Nanobody substitutions at the S1 motif domain of Arabidopsis RRP5

This site on the S1 motif domain of RRP5, an rRNA biogenesis protein from Arabidopsis thaliana, posed a problem of mixed chemistry. Hydrophobic side chains lay beside acidic ones across strands, loops and a short helix, so a nanobody had to cover greasy surface without leaving polar groups buried and unpaired. Every effect on binding described here, like every structure, was computed rather than measured.

The target sequence was: NSVVHGYVCNLIENGCFVRFLGRLTGFAPRSKAIDDPKADVSESFFVGQSVRANIVDVNQEKSRITLSLK

The starting nanobody was: EVQLLESGGGEVQPGGSLRLSCAASGFTGPILNESWYRQAPGKQREWVSVIFRSGTTRYAESVKGRFTISRDNAKNTLYLQMSSLRAEDTAVYYCAKLPRDYIFGRRVLILYWGQGTLVTVKP

Backbone model:
């Protein structure tokens, strides 16, 4: 449950990619970024936006870091 | 073909004003948000301002109160009104637009960039 500070580096329909600690990239799924199931992530987030995120899972075998922006 | 064309850059004295324009063509879907970014020599590109489809605007703290983002949907043009310019505002300014696109039937969010327009504020 570590807290990190980063910025949105890319958006897709299913969530936000966040760059943090200089070179790490995590992914915040849509369900962990917005509350409204009808909203697009692009209605709340933009590329370059500073965010605070919690690390909720790290899968070293697949090099995936899952984040929550809530 | 998507094209974003910035204009309005130039040289100004500190305290001066400029209005940047970004004319857009070739988008086939709705535009979800529209933004300005800038890149000073030797620095990373940074976000300046955004206007969402809803009309809501946001600004980087360094420009809040001095810059205003707006758009004219009839002319398909995005604007940045810059006032009280400072030496640290010197940069190449880029517009960017995020349309709703589809690739292989899957909805995607791909950010499109202009070529940039140079703003120089004399020291």
């Amino acid at each position: 449950n570590s807290v990190v500070h980063g910025y949105v580096c890319n958006l897709i329909e299913n969530g936000c990619f966040v760059r943090f600690l200089g070179r790490l990239t995590g992914f915040a799924p849509r369900s962990k970024a917005i509350d409204d199931p009808k909203a697009d992530v692009s209605e709340s987030f933009f590329v370059g936006q500073s965010v605070r995120a919690n690390i909720v899972d790290v899968n070293q075998e697949k090099s995936r870091i899952t984040l929550s922006l809530k | 073909e998507v094209q974003l064309l910035e204009s309005g850059g130039g040289e100004v004295q500190p305290g001066g004003s400029l209005r940047l324009s970004c004319a857009a063509s070739g988008f086939t879907g709705p535009i979800l948000n529209e933004s300005w970014y800038r890149q000073a020599p030797g620095k990373q590109r940074e976000w300046v301002s955004v206007i969402f489809r809803s009309g809501t605007t946001r600004y980087a703290e360094s420009v809040k109160g001095r810059f205003t983002i707006s758009r004219d949907n009839a002319k398909n043009t995005l604007y940045l009104q810059m006032s009280s310019l400072r030496a640290e505002d010197t940069a190449v300014y880029y517009c960017a637009k995020l349309p709703r696109d589809y690739i292989f039937g899957r909805r995607v969010l791909i950010l499109y960039w202009g070529q940039g327009t140079l703003v120089t504020v004399k020291p």

Residues were numbered sequentially along each chain, not by an antibody scheme. Each trial altered the parent, meaning the best nanobody so far, and was judged against it.

Trial 1 made L109F in CDR3, where leucine lay against the target's Leu11 and Ile12. With L109F, the models suggested, the binder might well bind just as before, and the parent stayed. Phenylalanine kept both contacts and also reached the target's Glu13 and Ser42, while binder Arg107 lost its salt bridge to Glu13. Gains and losses may have cancelled.

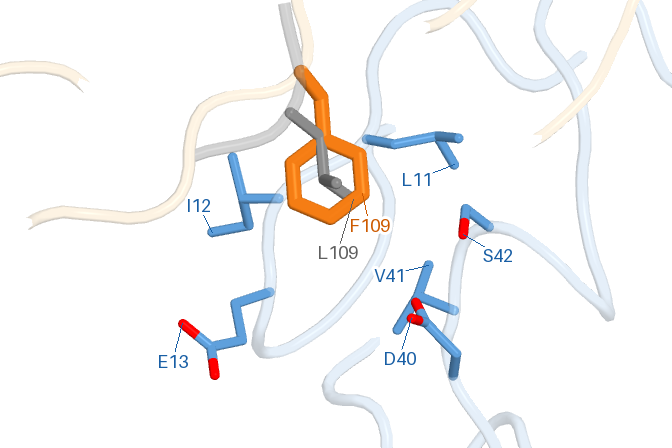
L109F, with the old side chain gray, the new one orange, and target residues including Leu11, Ile12, Glu13 and Ser42 blue. Throughout, dashed lines are the polar contacts of just the one model drawn; the discussion ignores those that don't recur across predictions.

Trial 2, R107N, replaced a CDR3 arginine that formed salt bridges with the target's Glu13 and Asp40. Predicted binding under R107N was preserved, and the parent was retained. The variant could not be placed reliably, so its contacts were unknown, but the tie suggested that this parent could spare the charge.

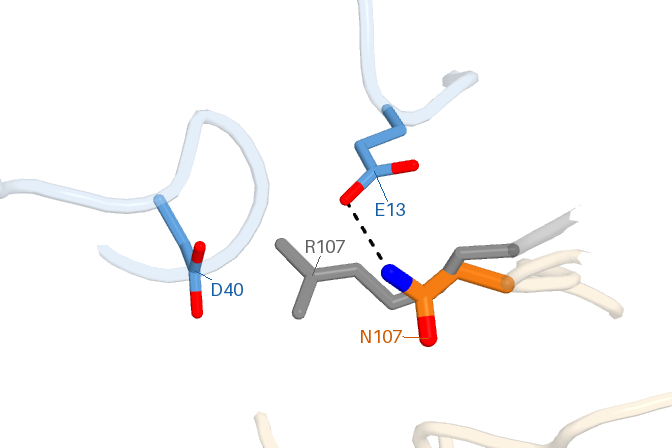
R107N beside target Glu13 and Asp40.

Trial 3 combined L32Y, L98Q, R107S and L109R. Binder Leu32 had rested on target Ser42, Leu98 had grazed Leu11 and Ser42, Arg107 had paired with the two acids, and Leu109 had covered Leu11 and Ile12. In silico, the variant's affinity declined relative to the parent. No dependable structure emerged. Putting a charge on hydrophobic surface was one plausible cause, though no substitution was isolated.

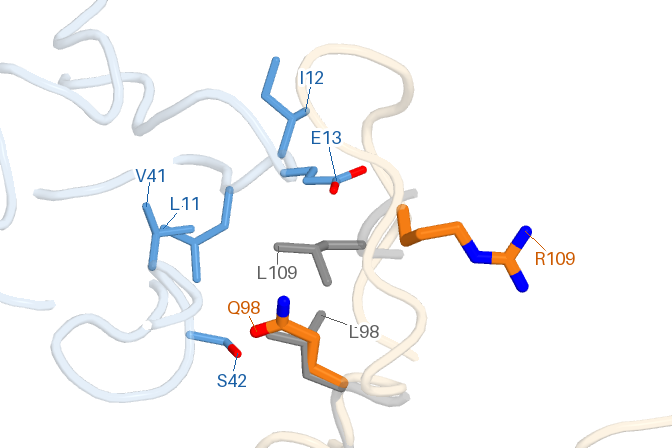
L109R and L98Q laid onto the parent's pose, near target Leu11, Ile12 and Ser42.

Trial 4 made F52N in CDR2, where the ring spanned the target's Ser42, Glu43, Ser44 and Phe46. With F52N, the binder was expected to bind less avidly. Its position on the target was uncertain, but a small amide probably could not replace the broad surface that phenylalanine laid over the helix.

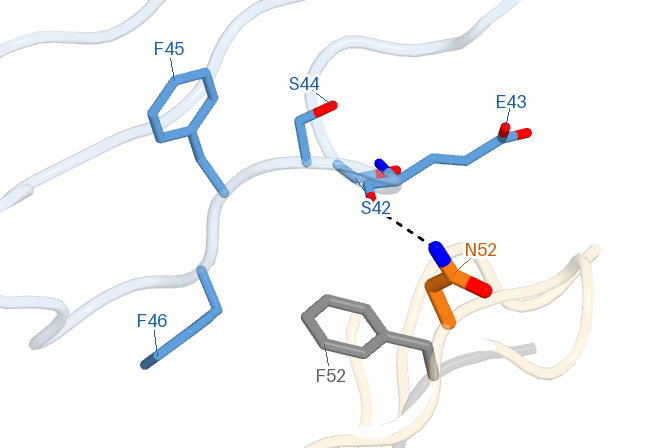
F52N with the target stretch from Ser42 to Phe46.

Trial 5, V50I, added one carbon to a CDR2 valine that touched the target's Phe46. Computed binding under V50I was greatly improved, and the variant became the parent. Isoleucine met the same ring and presumably filled the space beside it more snugly. The gain came even though binder Leu32 loosened from target Ser42 and binder Arg100 lost its salt bridge to Asp40.

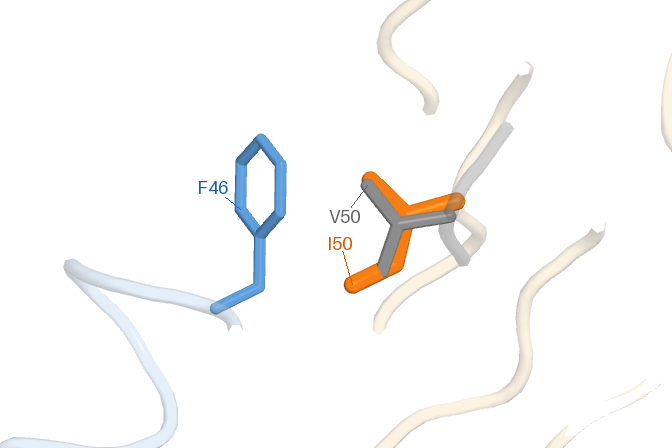
V50I next to target Phe46.

Trial 6 made R107T. In the new parent, this arginine leaned on the target's Glu13 and paired with Asp40. In silico, the variant's affinity fell below the parent's. Threonine stayed against Glu13 and hydrogen bonded to it, but could not form the salt bridge. Since neutral asparagine had been tolerated earlier, lost charge alone was an incomplete explanation; threonine's branched shape or the changed parent may have mattered.

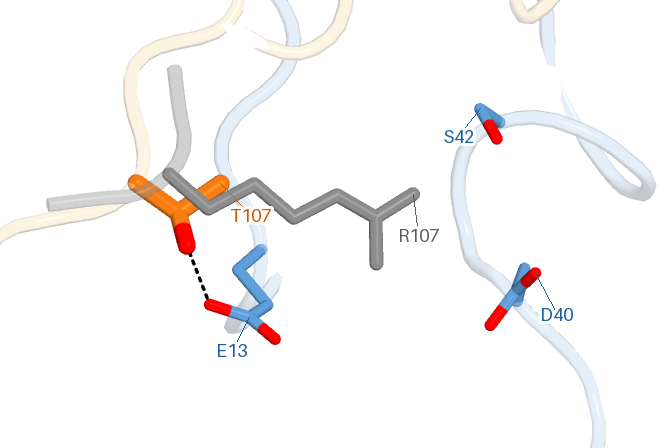
R107T among target Glu13, Asp40 and Ser42.

Trial 7 brought together L32D, I50Y, L109N and L111I. On the target, the old residues had respectively brushed Ser42, met Phe46, covered Leu11 and Ile12, and touched Val47. With these substitutions, the binder was predicted to bind far less avidly. The complex could not be modelled with confidence. Disturbing several hydrophobic contacts at once probably did the damage, but their shares could not be separated.

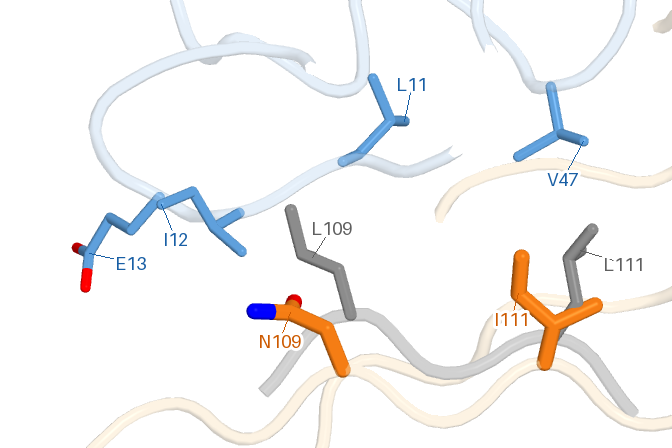
L109N and L111I overlaid on the parent's pose, with target Leu11, Ile12, Glu13 and Val47.

Trial 8, I50M, exchanged the isoleucine beside the target's Phe46 for an unbranched side chain. Predicted binding under I50M was severely impaired. There was no trustworthy structure to inspect. Methionine is also hydrophobic but is longer and more flexible, so the position seemed to need a compact shape as well as a nonpolar surface.

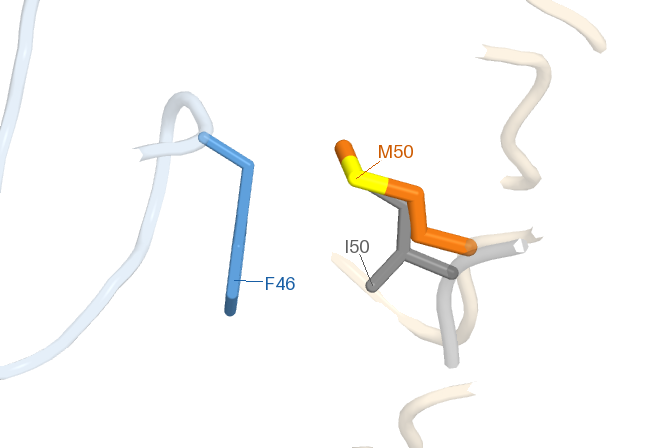
I50M alongside target Phe46.

Trial 9 made R58I in CDR2, where arginine also lay against the target's Phe46. In silico, the variant's affinity declined relative to the parent. Isoleucine only skimmed the ring. Arginine's long chain and flat, charged tip can both sit against an aromatic group, and the shorter replacement probably lacked the reach.

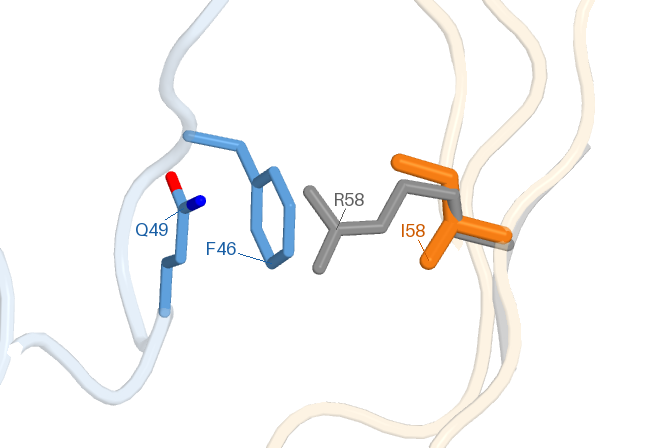
R58I near target Phe46 and Gln49.

Trial 10, L109I, swapped the leucine on the target's Leu11 and Ile12 for its isomer. With L109I, the calculations indicated, the binder might well bind less avidly. Isoleucine kept both partners, but binder Leu111 lost contact with target Val47. Branching nearer the backbone may have shifted CDR3, at a cost that new contacts elsewhere did not repay.

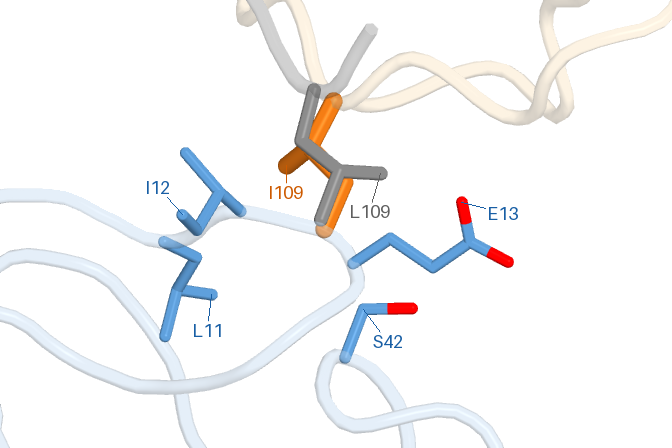
L109I with target Leu11, Ile12, Glu13 and Ser42.

Trial 11 made N33Q in CDR1, where asparagine hydrogen bonded to the backbone of the target's Ser42. Modelled binding under N33Q was greatly improved, and this variant became the parent. Glutamine kept that bond, added one to the backbone of target Phe45, and settled against Phe46. The extra methylene apparently carried the amide far enough to engage more of the target's main chain.

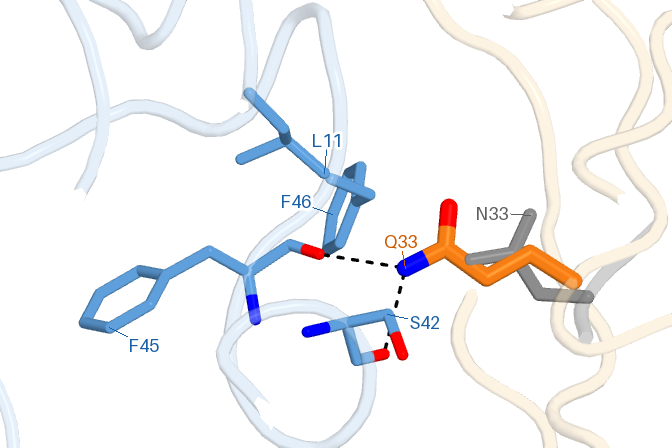
N33Q among target Leu11, Ser42, Phe45 and Phe46.

Trial 12 combined Q33F, F52I, R58M and L109E. Besides the contacts of binder Gln33, these involved those of Phe52 with target Glu43 and Phe46, Arg58 marginally with Phe46 and Gln49, and Leu109 with Leu11 and Ile12. In silico, affinity dropped far below the parent's. No reliable arrangement was found. Losing the amide and bringing a carboxylate near target Glu13 were both plausible costs, though neither was tested alone.

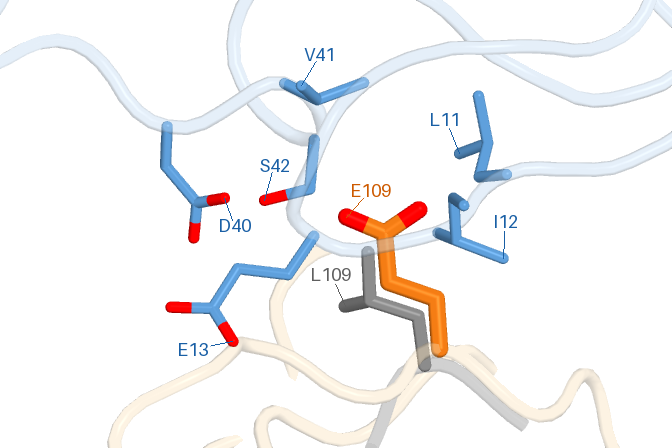
L109E superimposed on the parent's pose, near target Leu11, Ile12, Glu13 and Asp40.

Trial 13 made I50V, P99S, Y102E and F104G. Binder Ile50 touched target Phe46, whereas the three CDR3 residues had no lasting contact with the target. With this set, the binder was expected to bind more avidly, and all four were carried forward. Valine still met Phe46, and the new CDR3 residues remained unengaged. Binder Ser54 gained hydrogen bonds to target Glu43 and Gln33 closed against Ser42, while Arg107 left Glu13 and Asp40. Because isoleucine had earlier beaten valine, the CDR3 changes may have helped indirectly by reshaping the loop, but none could be credited individually.

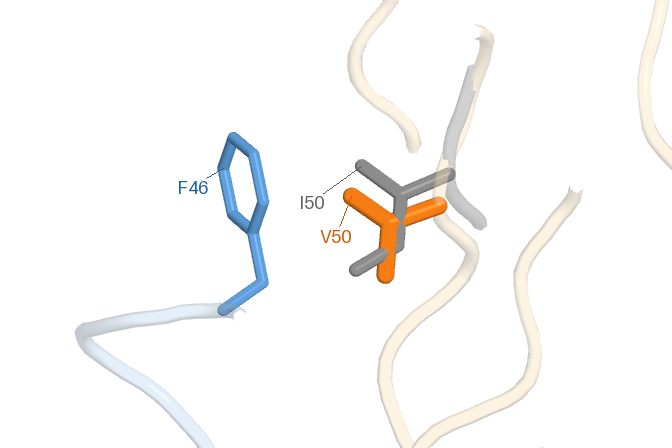
I50V beside target Phe46.

Trial 14, Q33K, replaced the glutamine that bonded to the target backbone at Ser42 and Phe45 and lay against Ser42 and Phe46. Predicted binding under Q33K was sharply impaired. Lysine kept the backbone bonds and the Phe46 contact, but packing against Ser42 changed and binder Ser54 lost its bonds to target Glu43. Partly burying a charge probably cost much more than burying a neutral amide.

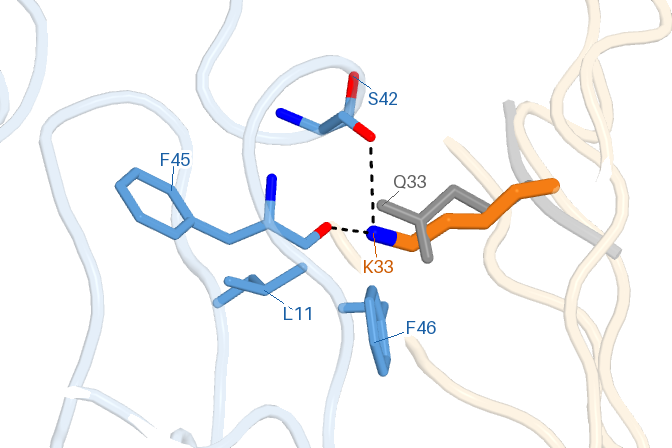
Q33K with target Leu11, Ser42, Phe45 and Phe46.

Trial 15 joined L32H, R100L, L109N and L111F. Binder Leu32 had touched target Ser42, Arg100 had paired with Glu13, Leu109 had spanned Leu11 to Glu13, and Leu111 had met Val47. In silico, the variant's affinity declined steeply from the parent's. Histidine and phenylalanine kept their predecessors' partners, but the salt bridge disappeared and asparagine offered only a hydrogen bond to the Leu11 backbone. Lost hydrophobic cover and lost charge pairing may both have contributed.

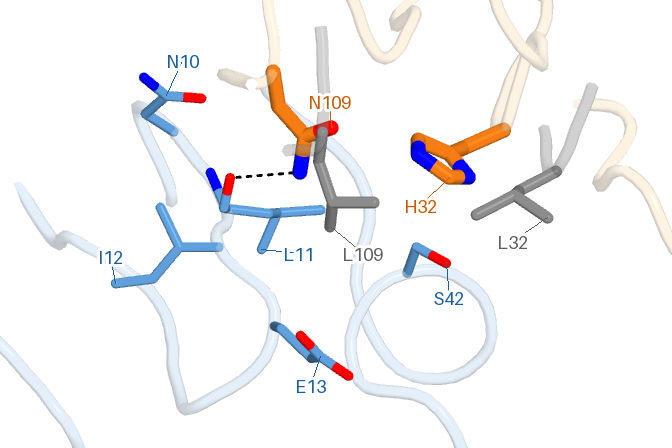
L109N and L32H near target Leu11, Ile12, Glu13 and Ser42.

Trial 16 made S54D in CDR2, where serine hydrogen bonded to the target's Glu43 through both backbone and side chain. With S54D, the models suggested, the binder might well bind just as before, so the parent stayed. Aspartate made no persistent contact, while binder Arg100 gained a salt bridge to target Asp40. Either that compensated or the serine's bonds were worth little.

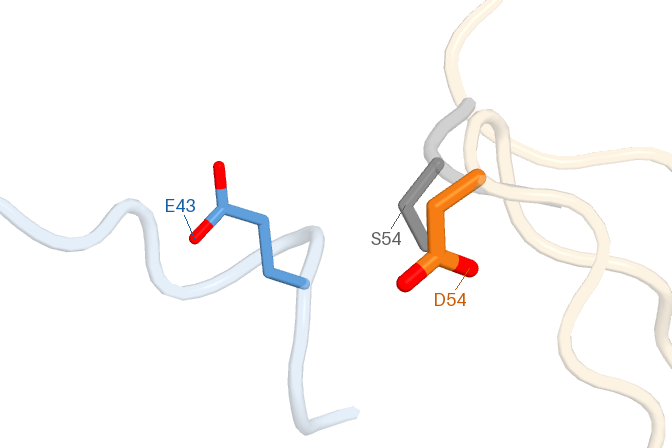
S54D next to target Glu43.

Trial 17, S54T, replaced the same serine while retaining a hydroxyl. Computed binding under S54T was preserved, and the parent was again kept. Threonine also failed to hold the target's Glu43, and the same salt bridge to Asp40 appeared. The serine's bonds thus seemed dispensable, and unlikely by themselves to explain the result with Q33K.

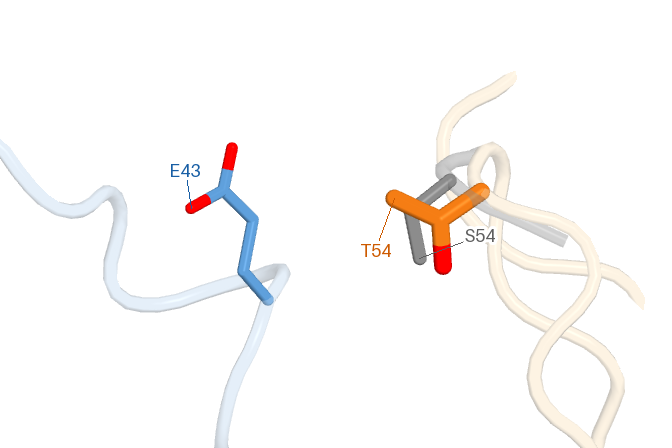
S54T alongside target Glu43.

Trial 18 made L109R alone, replacing the leucine over the target's Leu11, Ile12 and Glu13. In silico, the variant's affinity fell far below the parent's. Arginine still touched Ile12 and Glu13 and formed a salt bridge with target Asp40, but it left Leu11, and binder Arg100 lost its pairing with Glu13. The new ion pair apparently could not make up for those losses.

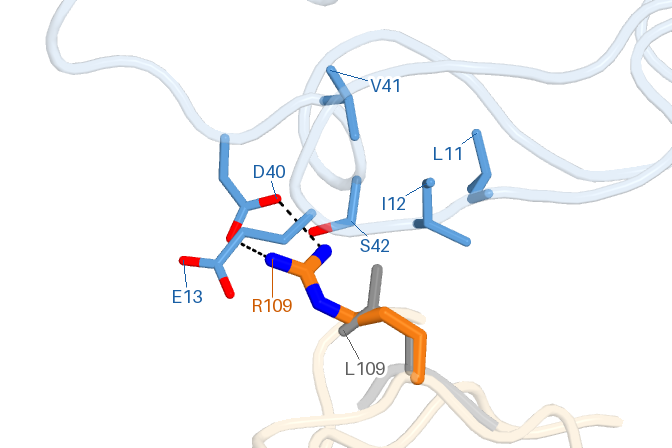
L109R among target Leu11, Ile12, Glu13 and Asp40.

Trial 19, R53H, changed a CDR2 arginine that had only glancing contact with the target's Glu43. With R53H, the binder was predicted to bind much as before, and the parent stood. Histidine hydrogen bonded to Glu43 through its own backbone, which suggested that the side chain mattered little.

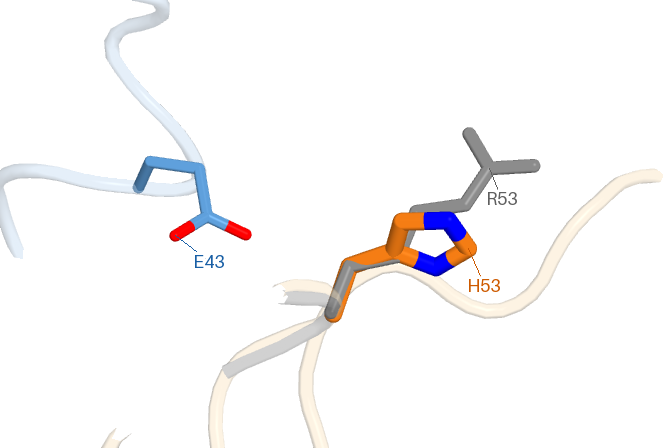
R53H beside target Glu43.

The best design overall came from trial 13 and was predicted to bind far better than the start, with a confidently modelled interface. It carried N33Q, P99S, Y102E and F104G, with position 50 back at valine.

Its sequence was: EVQLLESGGGEVQPGGSLRLSCAASGFTGPILQESWYRQAPGKQREWVSVIFRSGTTRYAESVKGRFTISRDNAKNTLYLQMSSLRAEDTAVYYCAKLSRDEIGGRRVLILYWGQGTLVTVKP

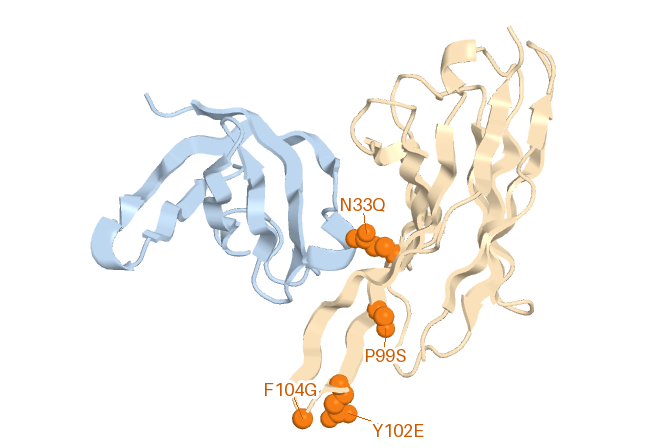
The whole final complex, with the target pale blue, the binder pale orange, and side chains that differ from the start as orange spheres.

The predictions favored a binder that surrounded the target's Phe46 and bonded to the nearby backbone. Glutamine served best at binder position 33, offering reach without charge. Position 50 suited a compact, branched hydrophobic residue: isoleucine won the direct comparison, although the best design held valine. An aromatic ring at 52 and a long arginine at 58 were preferred to the smaller residues tried. The binder's framework residues Trp47 and Tyr37 contacted target Phe46 and Val47 respectively, but were never varied.

Over the target's Leu11 and Ile12, the predictions favored leucine at binder position 109 and tolerated phenylalanine, while binder Leu111 covered target Val47. Binder positions 53 and 54 accepted the changes tried, and 107 gave mixed results. The clearest choices to avoid were lysine at 33, methionine at 50 and arginine at 109, followed by asparagine at 52, threonine at 107 and isoleucine at 58 or 109. Despite the site's acidic residues, predicted binding benefited from close fit and neutral hydrogen bonding, and suffered where positive charge was added at the central contacts.